# Mutating a minibinder against a Candidatus Magasanikbacteria RNA-binding protein

The starting design was a helical, 79-residue minibinder that lay mainly across the strands of its target, an RNA-binding protein from Candidatus Magasanikbacteria.

Target sequence: MPLSFLGDTLKNRIAAQTPLKKQLQASRIVECAKELLLEMFGKEQERNIAALFLKNRTLTISCANSAVAQEVRLRQQEIVNGVNAKIGKNEVDRIRYLL

Starting design: MSEYELAAEFILENIADARENGGSPTLVAESFVRRAVQRGNPALLAALRLVIRKYEESDSPSDRRVARRIEEKLEEESQ

Modelled complex:
Amino acid sequence: MPLSFLGDTLKNRIAAQTPLKKQLQASRIVECAKELLLEMFGKEQERNIAALFLKNRTLTISCANSAVAQEVRLRQQEIVNGVNAKIGKNEVDRIRYLL
Amino acid sequence: MSEYELAAEFILENIADARENGGSPTLVAESFVRRAVQRGNPALLAALRLVIRKYEESDSPSDRRVARRIEEKLEEESQ
């Protein structure tokens, strides 16, 4: 097998895997956040508080109304710490409330 | 650009952010539907119908799935 072919194939596989791996890690972070929110707020609030996505170390959380958003704001550090603990590393810095 | 067209772009931006960042495009869309219905917001409802029109004509099966979810959720929330 030619060395140039093997080297080019490896570079292409690494480049293709990096976006997929990053996306899978982000998806796991969102799932950990969903679990944490269920633990913190209970199943009765499941329709009112939802983790949506992680962008730029900011977790976007949908809030049904301003009262829910205020609860999320007051417990922001607990959410950040709890999600990072479920992940096992520091991936979330802050919360964005989506009303 | 009208108020509902700006709202539609905002919805599309958040759907794209979810798609690109390990989130669920359909859950984001459902969240906007829930808000539009909860508040009775005509501009947000019009924005959601514009998102439906844009996505149902899309070549992307993922986009077409989002359009169907918005339609289904609007029906659920109106009952």

From binder helix 1, Phe10 touched target Leu98, Asn14 hydrogen-bonded to target Arg96, and Asp17 formed a salt bridge with target Lys55. Helix 2 set Val28 against target Leu52 and Phe53, while Ser31 and Arg35 hydrogen-bonded to target Ser62. From helix 4, Glu77 paired with target Arg47. All structures and binding effects were computed, not measured.

## 1. N14E + D17E

Binder Asn14 bonded to target Arg96, and Asp17 lay against target Phe53 and Lys55. Introduced together, these mutations severely compromised predicted affinity. The mutant could not be placed reliably, leaving no contacts to explain the loss.

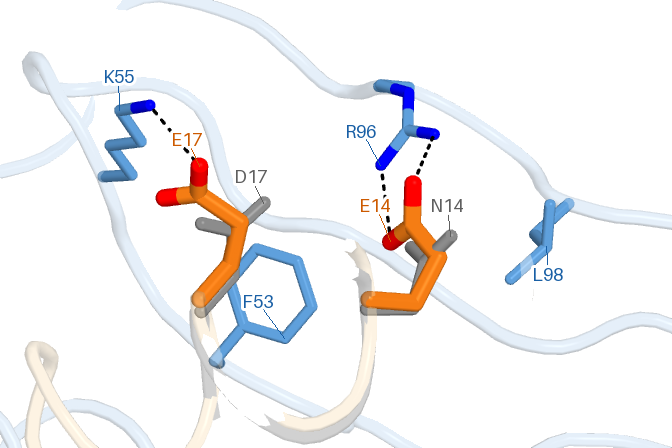
N14E + D17E near target Phe53, Lys55 and Arg96, with old side chains gray, new ones orange and target residues blue. Here and below, any dashes link polar atoms that lie close in one sampled model; the discussion ignores those that don't recur across predictions.

## 2. D17L

Leucine replaced binder Asp17, the salt-bridge partner of target Lys55. Modelled binding moved downward relative to the starting design. Leu17 still touched target Phe53 and Lys55, suggesting that packing could not replace the charge pair, although binder Arg35 also shifted its contacts.

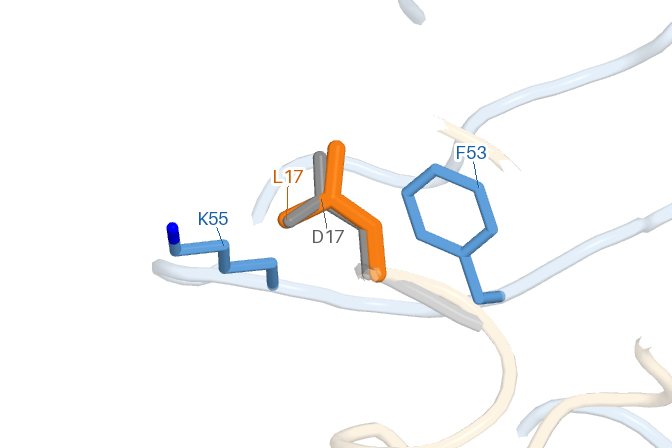
D17L beside target Phe53 and Lys55.

## 3. L27M + R35E + E77R

Binder Leu27 grazed target Lys34 and Leu52, Arg35 bonded to target Ser62 and Cys63, and Glu77 paired with target Arg47. This mutant was predicted to be a much weaker binder than the start. Glu35 rested on target Leu99 without the old hydrogen bonds, Arg77 had no lasting partner, and Met27 stayed peripheral. Either charge reversal could have been costly.

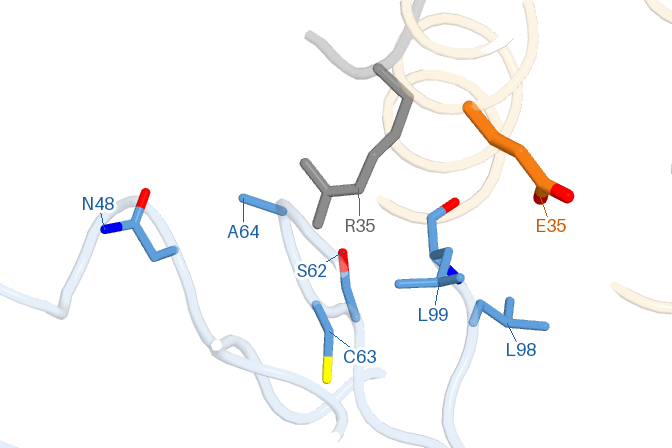
R35E near target Ser62, Cys63 and Leu99.

## 4. F10Y + A18T + R19K

Binder Phe10 and Ala18 touched target Leu98 and Phe53, respectively, and the Arg19 backbone bonded to target Gln23. The combination badly hurt predicted binding, and no dependable pose emerged. Hydroxyl groups may suit these nonpolar contacts poorly, but no mutation was isolated.

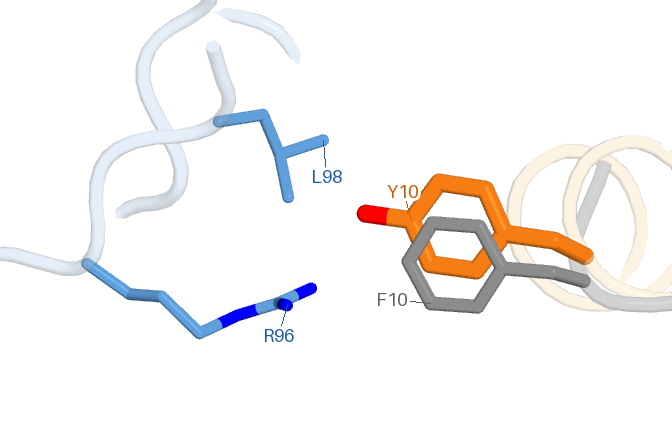
F10Y beside target Arg96 and Leu98.

## 5. E9A + D17E + E20N

Binder Glu9 had no stable target contact, Asp17 paired with target Lys55, and Glu20 brushed target Gln23. These mutations improved predicted affinity, making this the best design so far. Glu17 kept the salt bridge and packing, while Ala9 and Asn20 made no lasting contact, so the contacts did not explain the gain.

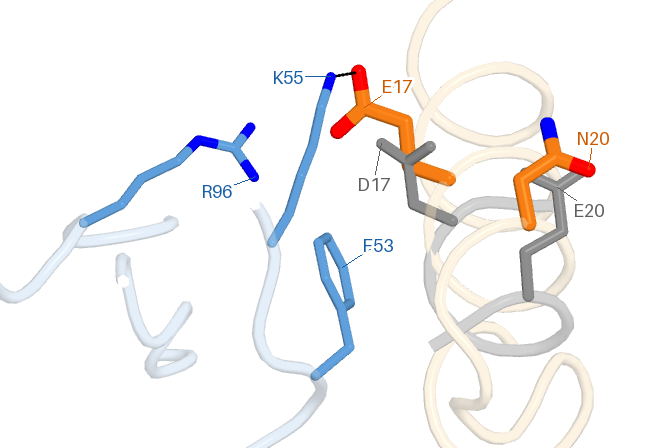
D17E + E20N with target Phe53, Lys55 and Arg96.

## 6. N14D + E17F + S31T

Binder Asn14, Glu17 and Ser31 made polar contacts with target Arg96, Lys55 and Ser62, respectively. Computed binding fell far below the best design so far, and the placement became uncertain. Removing the acid at position 17 probably contributed, though the other mutations may have too.

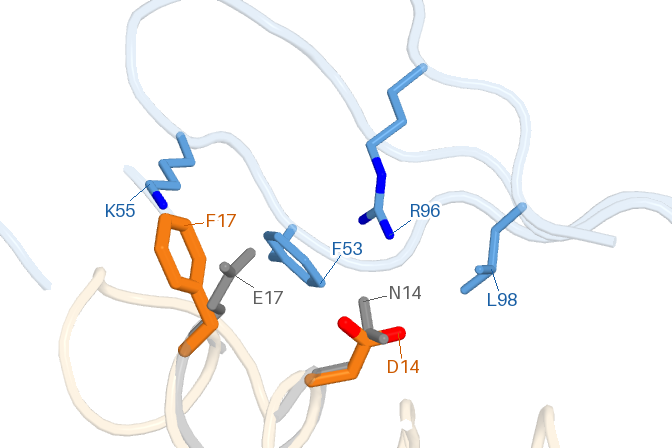
N14D + E17F, laid onto the earlier design's pose, near target Phe53, Lys55 and Arg96.

## 7. L27V + R35F + Q38S

Binder Leu27 lay against target Leu52, Arg35 and Gln38 both bonded to target Arg47 and Asn48, and Arg35 also held target Ser62. The mutant was predicted to be a far weaker binder, with no reliable pose. Phenylalanine cannot supply arginine's side-chain hydrogen bonds, which was one plausible cause.

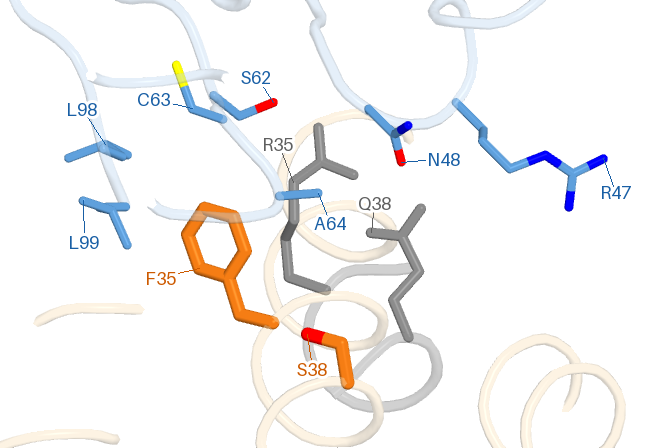
R35F + Q38S near target Arg47, Asn48 and Ser62.

## 8. F10L + Q38N + E77D

Binder Phe10 touched target Leu98, Gln38 bonded to target Arg47 and Asn48, and Glu77 paired with that same arginine. These mutations greatly hurt modelled binding. The mutant could not be positioned with confidence; its smaller side chains may have fallen short of their partners.

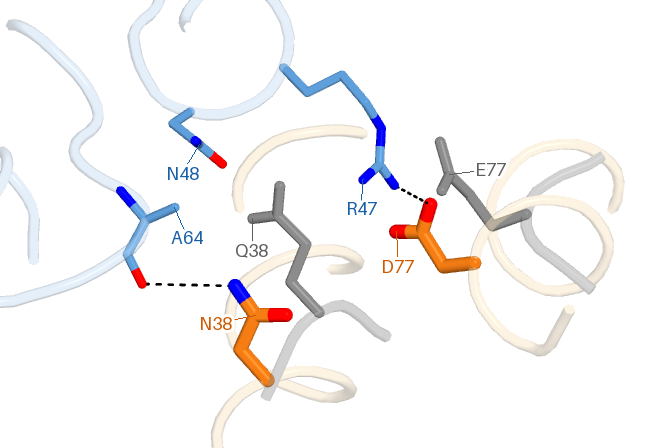
Q38N + E77D near target Arg47 and Asn48.

## 9. E17M

Binder Glu17 lay on target Phe53 and paired with target Lys55. Introducing methionine compromised predicted affinity. Met17 touched both residues but formed no salt bridge, echoing D17L and suggesting that the negative charge mattered.

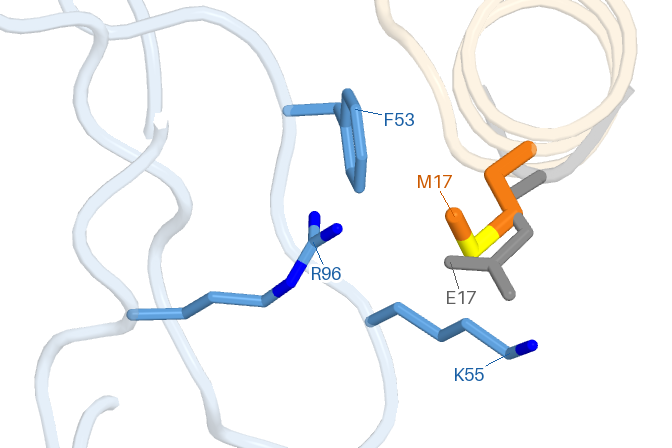
E17M beside target Phe53 and Lys55.

## 10. L27F + S31Y

Binder Leu27 and Ser31 both touched target Leu52, and Ser31 bonded to target Ser62. Predicted binding moved sharply downward. Phe27 spread over target Lys34, Ala50 and Leu52, and Tyr31 bonded to the target Cys63 backbone, but binder Arg35 lost its bonds to the backbone of target Arg47 and Ser62. The rings may have gained contacts at the expense of better ones.

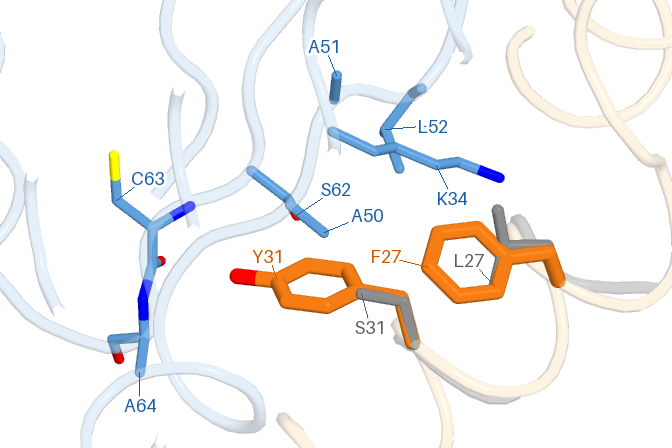
L27F + S31Y near target Lys34, Leu52, Ser62 and Cys63, with the old binder laid onto the new pose.

## 11. E17W + L27F

Binder Glu17 paired with target Lys55, and Leu27 rested on target Leu52. This mutant was predicted to be much weaker than the best design so far. Its pose was unresolved, but lost charge and added bulk were both plausible causes.

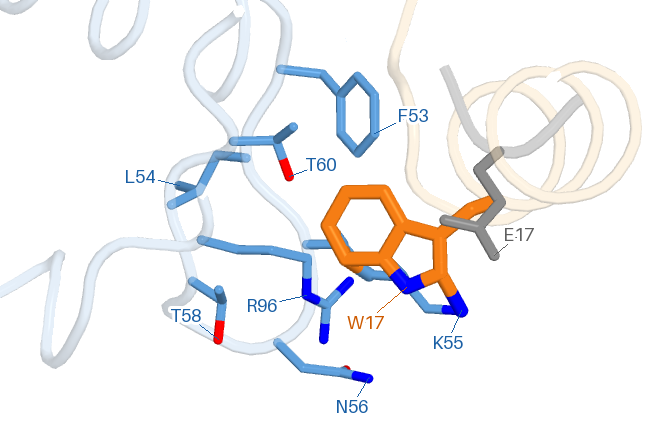
E17W near target Phe53, Lys55 and Arg96.

## 12. S31V

Binder Ser31 touched target Leu52 and hydrogen-bonded to target Ser62. The mutation helped predicted binding and was carried forward. Val31 kept the contact with target Leu52 without the hydrogen bond, and binder Phe32 came away from target Leu98. A compact nonpolar side chain probably suited the neighboring leucine better than a hydroxyl did.

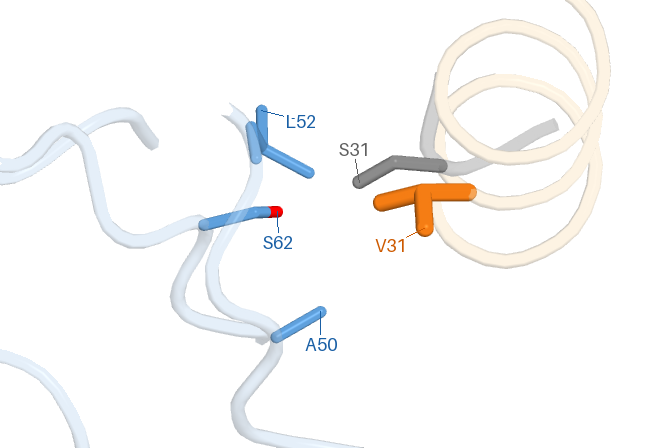
S31V among target Ala50, Leu52 and Ser62.

## 13. R34Q

Binder Arg34 lay against target Arg47 despite their like charges. With glutamine introduced, predicted affinity was roughly conserved, and the mutation was not kept. Gln34 preserved the packing, while binder Lys73 came near target Arg47, perhaps exchanging one repulsion for another.

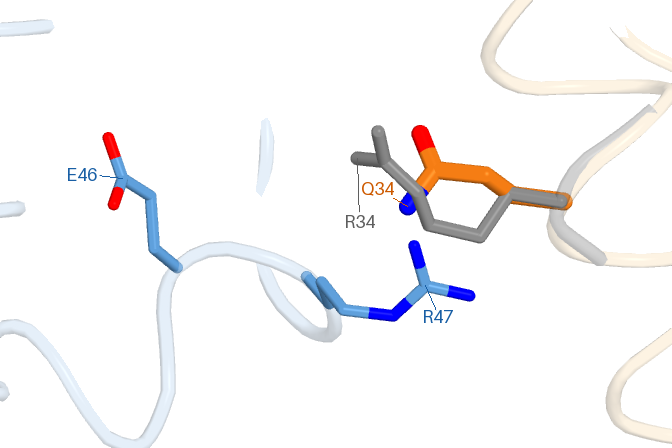
R34Q beside target Glu46 and Arg47.

## 14. Q38V

Binder Gln38 hydrogen-bonded to target Asn48 and the target Arg47 backbone. Modelled binding moved neither up nor down appreciably, so glutamine stayed. Val38 had no persistent contact, and binder Arg35 lost its bonds to those same target residues. These bonds were apparently dispensable, or offset by new packing from binder Asn14, Leu27 and Val31.

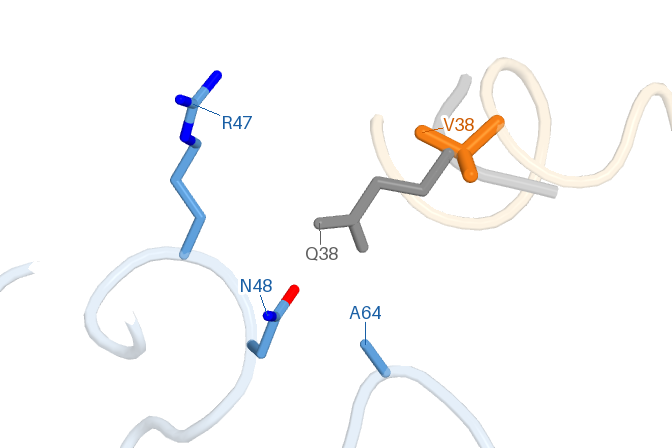
Q38V near target Arg47, Asn48 and Ala64.

## 15. L27H + R35P

Binder Leu27 skimmed target Lys34, while Arg35 bonded to target Arg47, Asn48 and Ser62. The mutant was predicted to be a far weaker binder. The pose shifted, His27 and Pro35 made only glancing contacts, and binder Ala18 and Gln38 lost theirs. Proline probably disturbed helix 2 as well as removing arginine's hydrogen bonds.

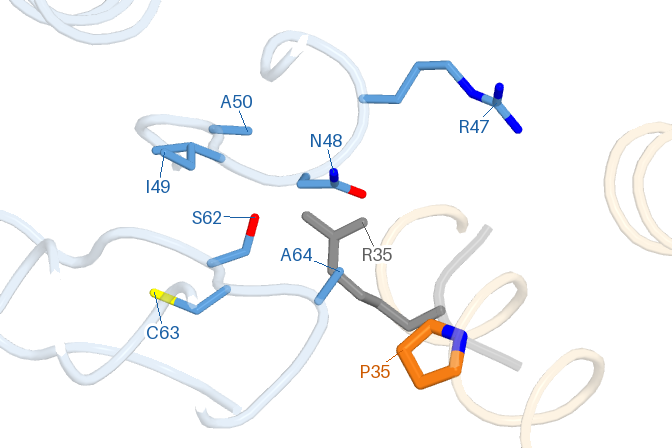
R35P near target Asn48, Ser62 and Ala64.

## 16. G22I + R34W

Binder Gly22, in a loop, lightly touched the target helix from Gln23 to Val30, and Arg34 lay against target Arg47. The pair severely hurt computed binding and yielded no trustworthy pose. Isoleucine may have crowded the helix or strained the loop, though tryptophan could also have been responsible.

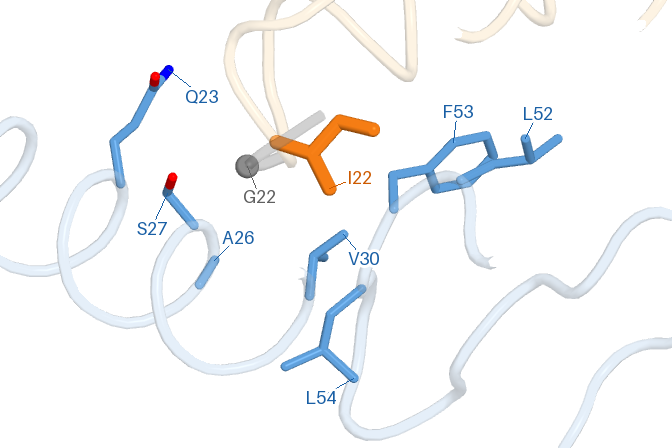
G22I, laid onto the earlier design's pose, near target Gln23, Ala26, Ser27 and Val30.

## 17. E17D + R35K

Binder Glu17 paired with target Lys55, and Arg35 bonded to target Arg47, Asn48 and Ser62. Together the mutations improved predicted affinity, and both were kept. Asp17 retained the salt bridge. Lys35 bonded to target Ser62 and the backbone of target Cys63 and Leu98, and touched target Leu99. Binder Leu27 and Phe32 regained their packing, while Gln38 lost its bonds. Lysine may have fitted this site better, but neither mutation was tested alone.

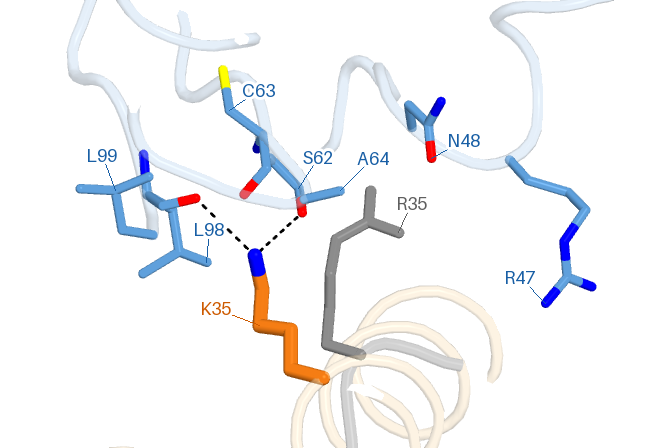
R35K among target Ser62, Cys63, Leu98 and Leu99.

## The final design and what the target wants

Mutant 17 was the best overall, with a confidently modelled interface and far better predicted binding than the start. It carried E9A + E20N + S31V + R35K, with position 17 back at aspartate.

Final design: MSEYELAAAFILENIADARNNGGSPTLVAEVFVRKAVQRGNPALLAALRLVIRKYEESDSPSDRRVARRIEEKLEEESQ

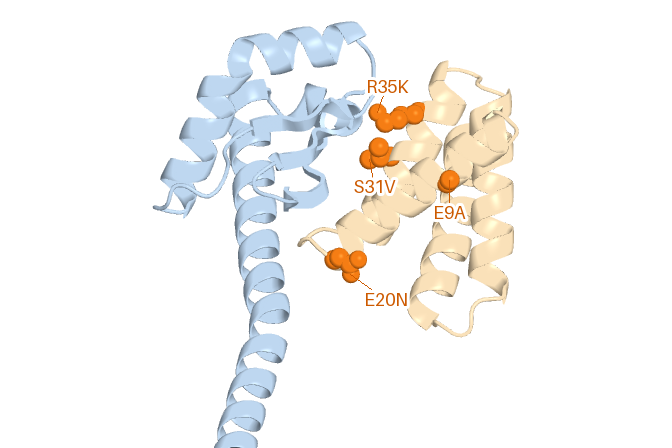
The final complex, with the target pale blue, the binder pale orange and side chains that differ from the start as orange spheres.

The predictions favored an acid at binder position 17, facing target Lys55, and a compact nonpolar valine at 31, near target Leu52 and Ser62. Single mutations supported both. Combined mutations pointed to a positively charged hydrogen-bond donor at 35, lysine in the best design, reaching target Ser62 and nearby backbone.

Around these, the favored interface kept binder Phe10 and Phe32 on target Leu98, Ala18 on target Phe53, and Leu27 and Val28 on target Leu52. Binder Asn14 and Glu77 supplied polar partners for target Arg96 and Arg47. Positions 34 and 38 tolerated glutamine and valine, respectively.

The predictions disfavored nonpolar residues at binder position 17. They also went against mutants with glutamate, phenylalanine or proline at 35, acids at 14, aromatic rings at 27 or 31, or isoleucine at 22, although each of those was tested only alongside other mutations.